Mutating a nanobody against a bacterial relaxase domain protein

The target was a bacterial Relaxase/Mobilization nuclease domain protein.

Target sequence: MILTALPFLPFLEQNAHRAAEQTATVPEYPRNIRERLQGKKAVQTTPEKDGIQRMVDRAAKRAEGKGAGYDCWAAVHNLKQMAATVAAYGQYGYSPEELDAALVSANADLQDSTAKLKALDAAIREKKELQTQVLAYAKTKPARDGLKAQKTEKARSAYRERHESDFIIADAATRYFRAHGVSKLPSHKALQAEIERLTAEKNAHYNEYREKKARVKELHTVKSNLSQILQGEKDREKKHEHER

Starting nanobody, numbered sequentially along the chain: QVQLVESGGGVVQPGRSLRLSCAASGSTSGILRMGWYRQAPGKQRELVASIGTSSGYTNYADSVKGRFTISRDNSKNTMYLQMNSLKPEDTAVYYCYADARRSGSRYLLLGRLYWGQGTQVTVSS

All structures and binding outcomes here are computed predictions, and none was measured in an assay.

1. The p.Gly104Lys + p.Leu113Asn mutant ranked far lower than the starting design, which remained the running best. Both positions lay in the nanobody's CDR3 loop. Gly104 had made no steady contact, whereas Leu113 had rested against the target's helical Glu98, Ala101 and Ala102. The mutant had no reliable pose. Polar asparagine may have suited that alanine surface poorly, though the lysine could also have been responsible.

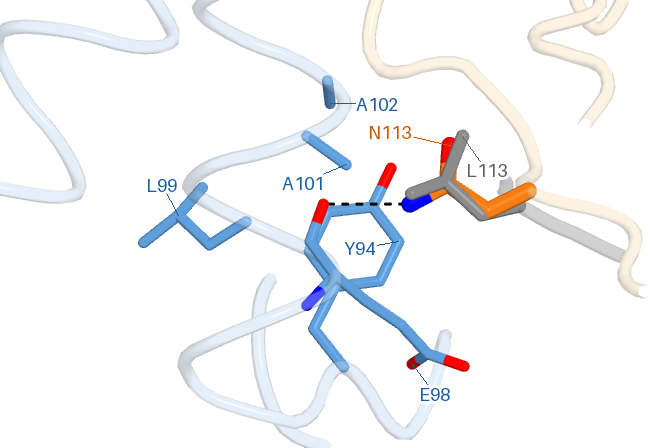
The p.Leu113Asn site near target Glu98, Ala101 and Ala102, with the old side chain gray, the new one orange and target residues blue. Here and below, any dashes link polar atoms that lie close in one sampled model; the text counts only contacts that most of the models share.

2. With p.Ser105Gly + p.Leu108Ser, both in CDR3, the design ranked higher and became the running best. Glycine gave up the nanobody serine's hydrogen bonds to target Gln91 and Tyr92, while position 108, previously without a steady partner, gained a backbone hydrogen bond to Tyr92. The nanobody's Leu110 also switched a backbone hydrogen bond from target Glu218 to Arg215 and reached Val222. The loop may have settled more comfortably, but neither mutation was tested alone.

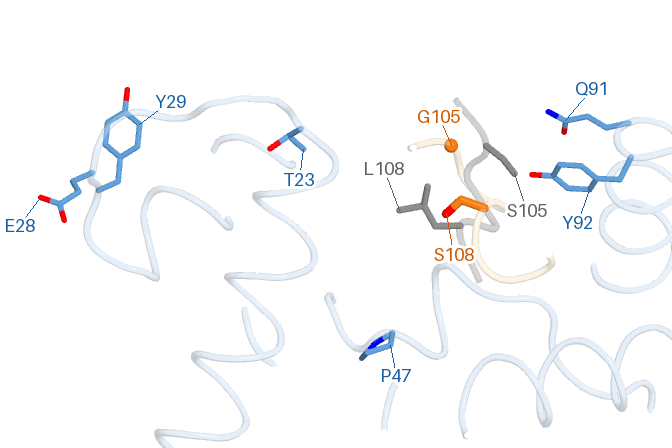
The p.Ser105Gly + p.Leu108Ser sites, with target Pro47, Gln91 and Tyr92.

3. On its own, p.Leu110Ala ranked higher and was carried forward. This CDR3 leucine had touched target Tyr92, Glu218, Leu219 and Val222. Alanine kept the Tyr92 contact and the backbone hydrogen bonds to target Tyr94 and Arg215, and the nanobody's Arg102 gained a hydrogen bond to the Tyr92 backbone. Leucine's bulk was evidently unnecessary, and a smaller side chain may have eased the loop's fit.

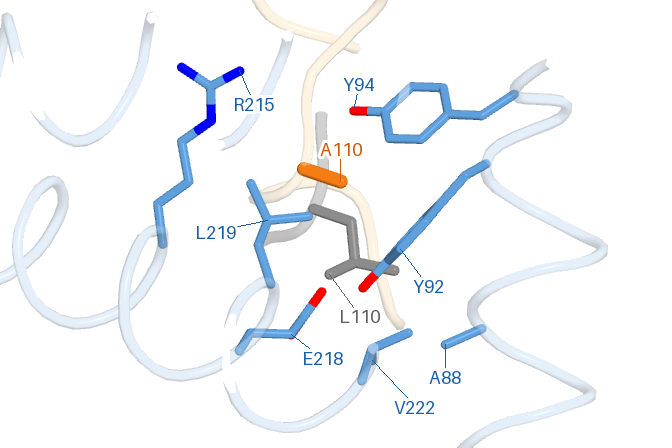
The p.Leu110Ala site among target Tyr92, Tyr94, Arg215, Glu218, Leu219 and Val222.

4. The p.Tyr57Ile + p.Tyr107Phe mutant ranked level with the running best and was set aside. In CDR2, isoleucine lost the tyrosine's hydrogen bond and packing with target Gln111 but still touched Asp112, which gained a salt bridge to the nanobody's Arg33. In CDR3, phenylalanine kept the contacts with target Ile52, Ala88, Gln91 and Tyr92 and added Glu218. Neither tyrosine hydroxyl appeared essential.

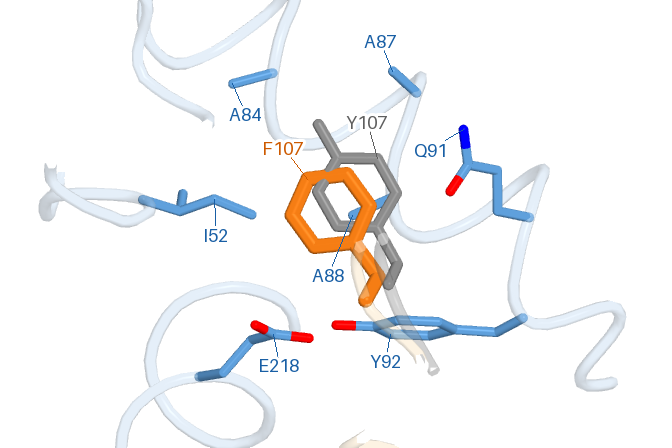
The p.Tyr107Phe site beside target Ile52, Ala88, Gln91, Tyr92 and Glu218.

5. Combining p.Tyr57Gln + p.Asp99Asn left the ranking about the same, so neither was kept. Gln57 touched target Asp112 but not Gln111. The CDR3 aspartate had formed a salt bridge with target Arg215 while sitting near the like-charged Asp109. Neutral asparagine removed both interactions and preserved the hydrogen bond and packing with target Ser105. The lost attraction and relieved repulsion may have roughly cancelled.

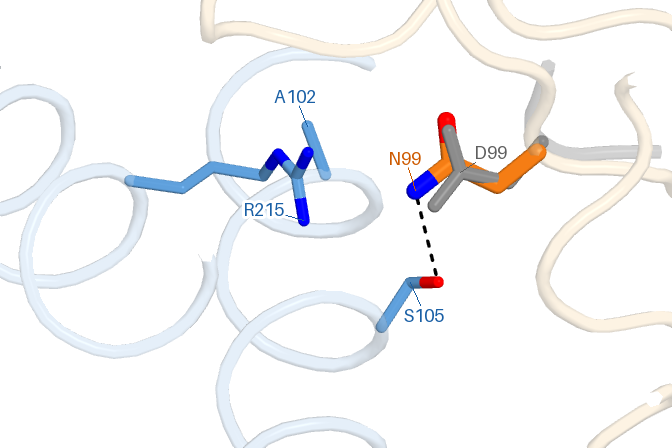
The p.Asp99Asn site with target Ala102, Ser105 and Arg215.

6. For p.Ser55Asn + p.Tyr107Gly, the ranking was again essentially unchanged, and the running best stayed. Asparagine in CDR2 retained serine's hydrogen bond to target Asp112 and added packing there. Glycine lost the tyrosine's contacts with target Ile52, Ala88, Gln91 and Tyr92. Either the ring contributed little, or gains elsewhere, such as the nanobody's Leu109 meeting target Glu218, made up for it.

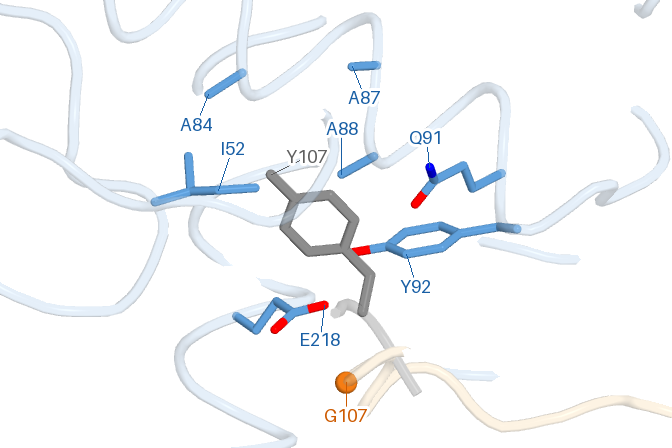
The p.Tyr107Gly site with target Ile52, Ala88, Gln91 and Tyr92.

7. The single mutation p.Asp99Glu ranked far lower and was dropped. Glutamate kept the salt bridge to target Arg215 but lost the hydrogen bond and packing with target Ser105. The pose shifted, and the nanobody's Ala110 lost its backbone hydrogen bonds to target Tyr94 and Arg215. With the charge unchanged, the likely problem was geometry: a carboxylate held one carbon farther out seemed not to fit the original arrangement.

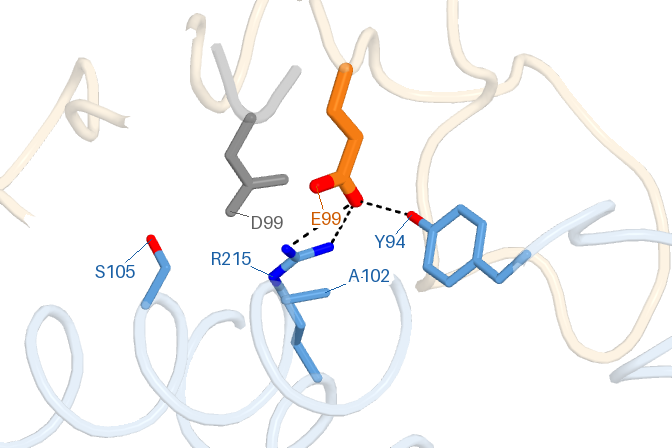
The p.Asp99Glu site with target Tyr94, Ala102, Ser105 and Arg215.

8. Introducing p.Tyr57Asp made no real difference to the ranking, and it was not retained. Aspartate lost the contacts with target Gln111 and placed a negative charge against target Asp112. That even this pairing was tolerated suggested that the nanobody's position 57 contributed little.

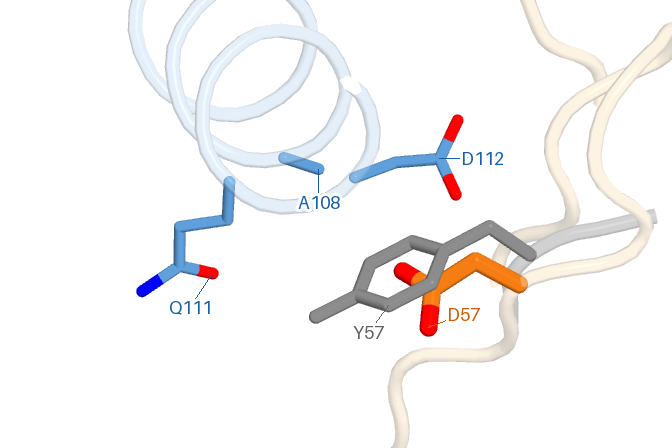
The p.Tyr57Asp site near target Ala108, Gln111 and Asp112.

9. The p.Tyr107Phe + p.Leu113Asp mutant ranked far lower, leaving the running best in place. No dependable pose emerged. Phenylalanine had been tolerated in mutant 4, so suspicion fell on the aspartate. It replaced a hydrophobic contact with target Glu98, Ala101 and Ala102 with a charge that would be costly to bury and could repel Glu98.

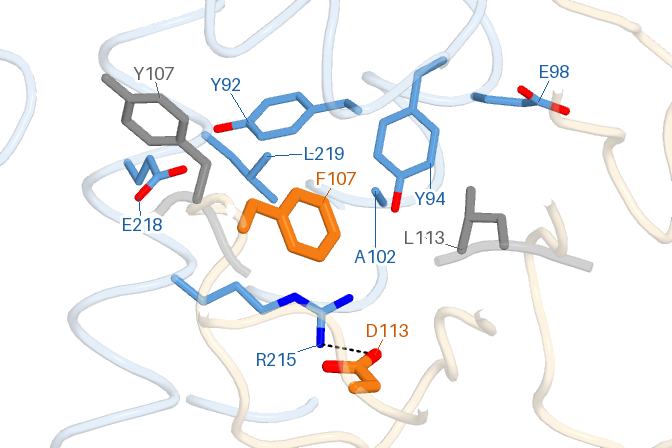
The p.Tyr107Phe + p.Leu113Asp sites, with target Tyr92, Glu98, Ala102 and Glu218.

10. Pairing p.Tyr57Ile + p.Tyr107Gly gave about the same rank as the running best, which was kept. Ile57 touched target Asp112 without reaching Gln111, Gly107 had no steady partner, and the salt bridge from nanobody Arg33 to target Asp112 reappeared. Both aromatic rings could apparently go together at little predicted cost.

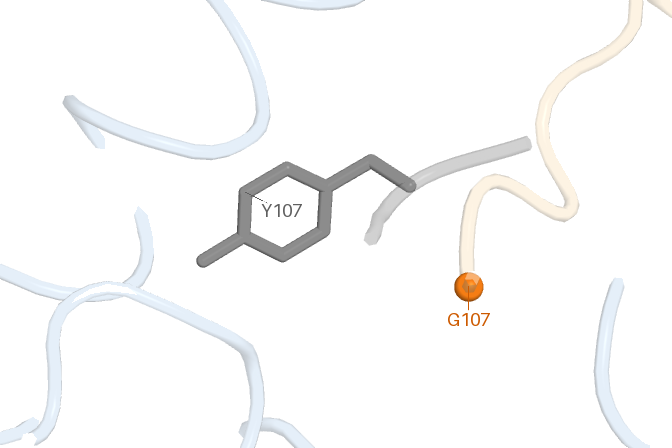
The p.Tyr107Gly site, with the old nanobody laid onto the new pose and no target residue close enough to draw.

11. The p.Tyr57Gly + p.Asp99His mutant ranked higher and took over as the running best. Gly57 only grazed target Asp112, which now packed against nanobody Ser55 and formed a salt bridge with Arg33. His99 gave up the salt bridge to target Arg215 and the repulsion from Asp109, kept the hydrogen bond and packing with target Ser105, and added packing on Ala102. A ring that could both pack and hydrogen bond plausibly suited this spot, although the glycine's share could not be separated.

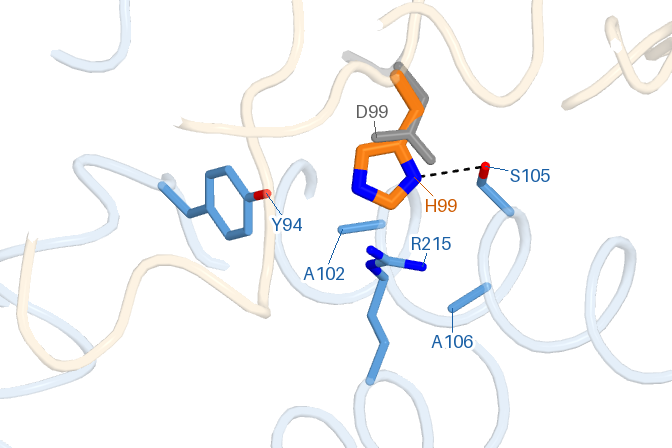
The p.Asp99His site with target Ala102, Ser105, Ala106 and Arg215.

12. With p.Ser54Arg + p.Leu109Gln, the ranking held about steady, and neither mutation was adopted. In CDR2, arginine turned a glancing contact with target Glu208 into a salt bridge. In CDR3, glutamine traded leucine's packing on target Ala214 and Arg215 for Glu218, while keeping the backbone hydrogen bond to Arg215. The new charge pair may have added little or merely offset the lost packing.

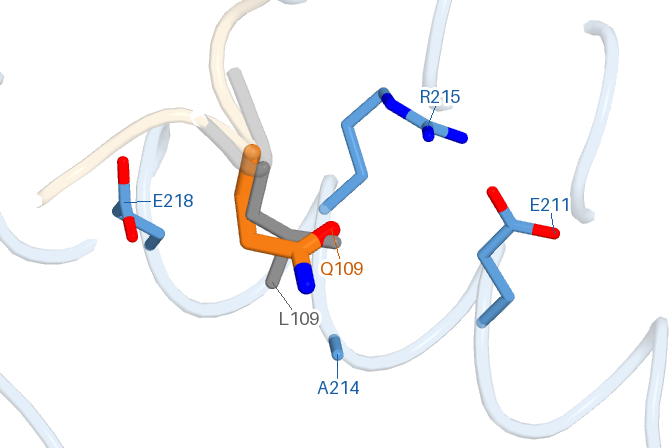
The p.Leu109Gln site with target Glu211, Ala214, Arg215 and Glu218.

13. The CDR3 pair p.Leu109Ile + p.Gly111Arg ranked lower and was discarded. Isoleucine left target Ala214, stayed on Arg215 and reached Tyr92, Glu218 and Leu219. Arginine kept glycine's backbone hydrogen bond to target Tyr94 and formed a salt bridge with Asp109, but pressed against the like-charged Arg215. The pose moved, costing the nanobody's Arg101 its salt bridge with target Glu211. Crowding and repulsion at position 111 were plausible causes, though the branched isoleucine may have contributed.

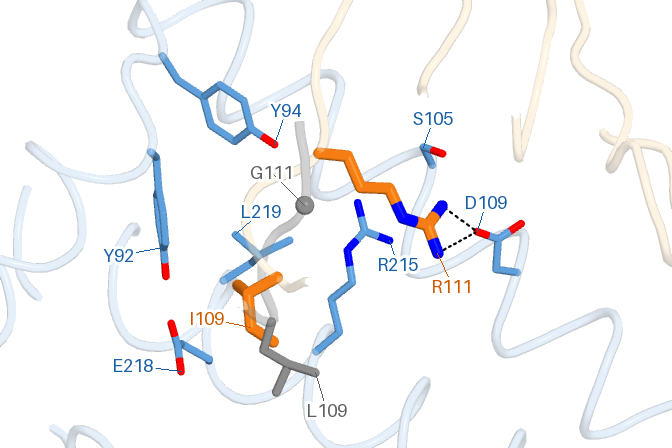
The p.Leu109Ile + p.Gly111Arg sites, with target Tyr92, Tyr94, Asp109, Arg215 and Glu218.

14. The p.Arg102Gln + p.Tyr107His mutant ranked on a par with the running best and did not replace it. Glutamine lost arginine's hydrogen bonds to the backbone of target Gln91 and Tyr92. Histidine merely brushed Gln91, where tyrosine had also covered target Ile52, Ala87 and Ala88. The contacts did not explain why these CDR3 losses cost so little.

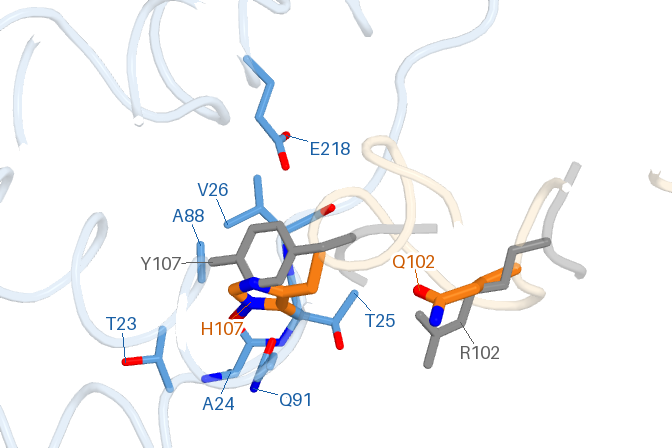
The p.Arg102Gln + p.Tyr107His sites, with target Ala88, Gln91 and Glu218.

The best design overall was mutant 11, carrying p.Tyr57Gly + p.Asp99His + p.Ser105Gly + p.Leu108Ser + p.Leu110Ala. It ranked far higher than the starting nanobody, and its interface was predicted with confidence.

Final sequence: QVQLVESGGGVVQPGRSLRLSCAASGSTSGILRMGWYRQAPGKQRELVASIGTSSGGTNYADSVKGRFTISRDNSKNTMYLQMNSLKPEDTAVYYCYAHARRSGGRYSLAGRLYWGQGTQVTVSS

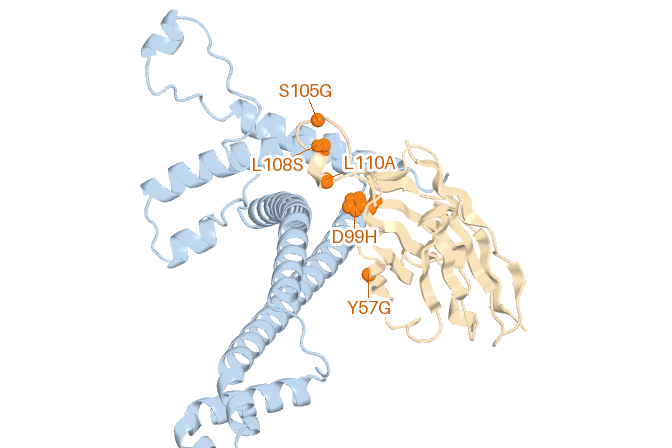
The whole final complex, with the target pale blue, the nanobody pale orange and side chains that differ from the start as orange spheres.

The predictions favored a binder with a hydrophobic residue such as leucine at position 113, against target Glu98, Ala101 and Ala102, supported by the untested framework residues Tyr37 and Trp115. At position 99 they favored a side chain that hydrogen bonded to target Ser105, with histidine in the best design and no need for a negative charge. Small residues suited positions 110 and 111, whose backbones bonded to target Tyr94, and glycine at 105 with serine at 108 was favored as a pair. In the final model, the binder's Arg33 and Ser55 met target Asp112, Arg33 also paired with Asp109, and Leu109 held target Arg215 through a backbone hydrogen bond.

Binder positions 57 and 107 tolerated varied side chains. The predictions argued against glutamate at 99 and, less directly because they came in pairs, against polar or acidic residues at 113 and arginine at 111.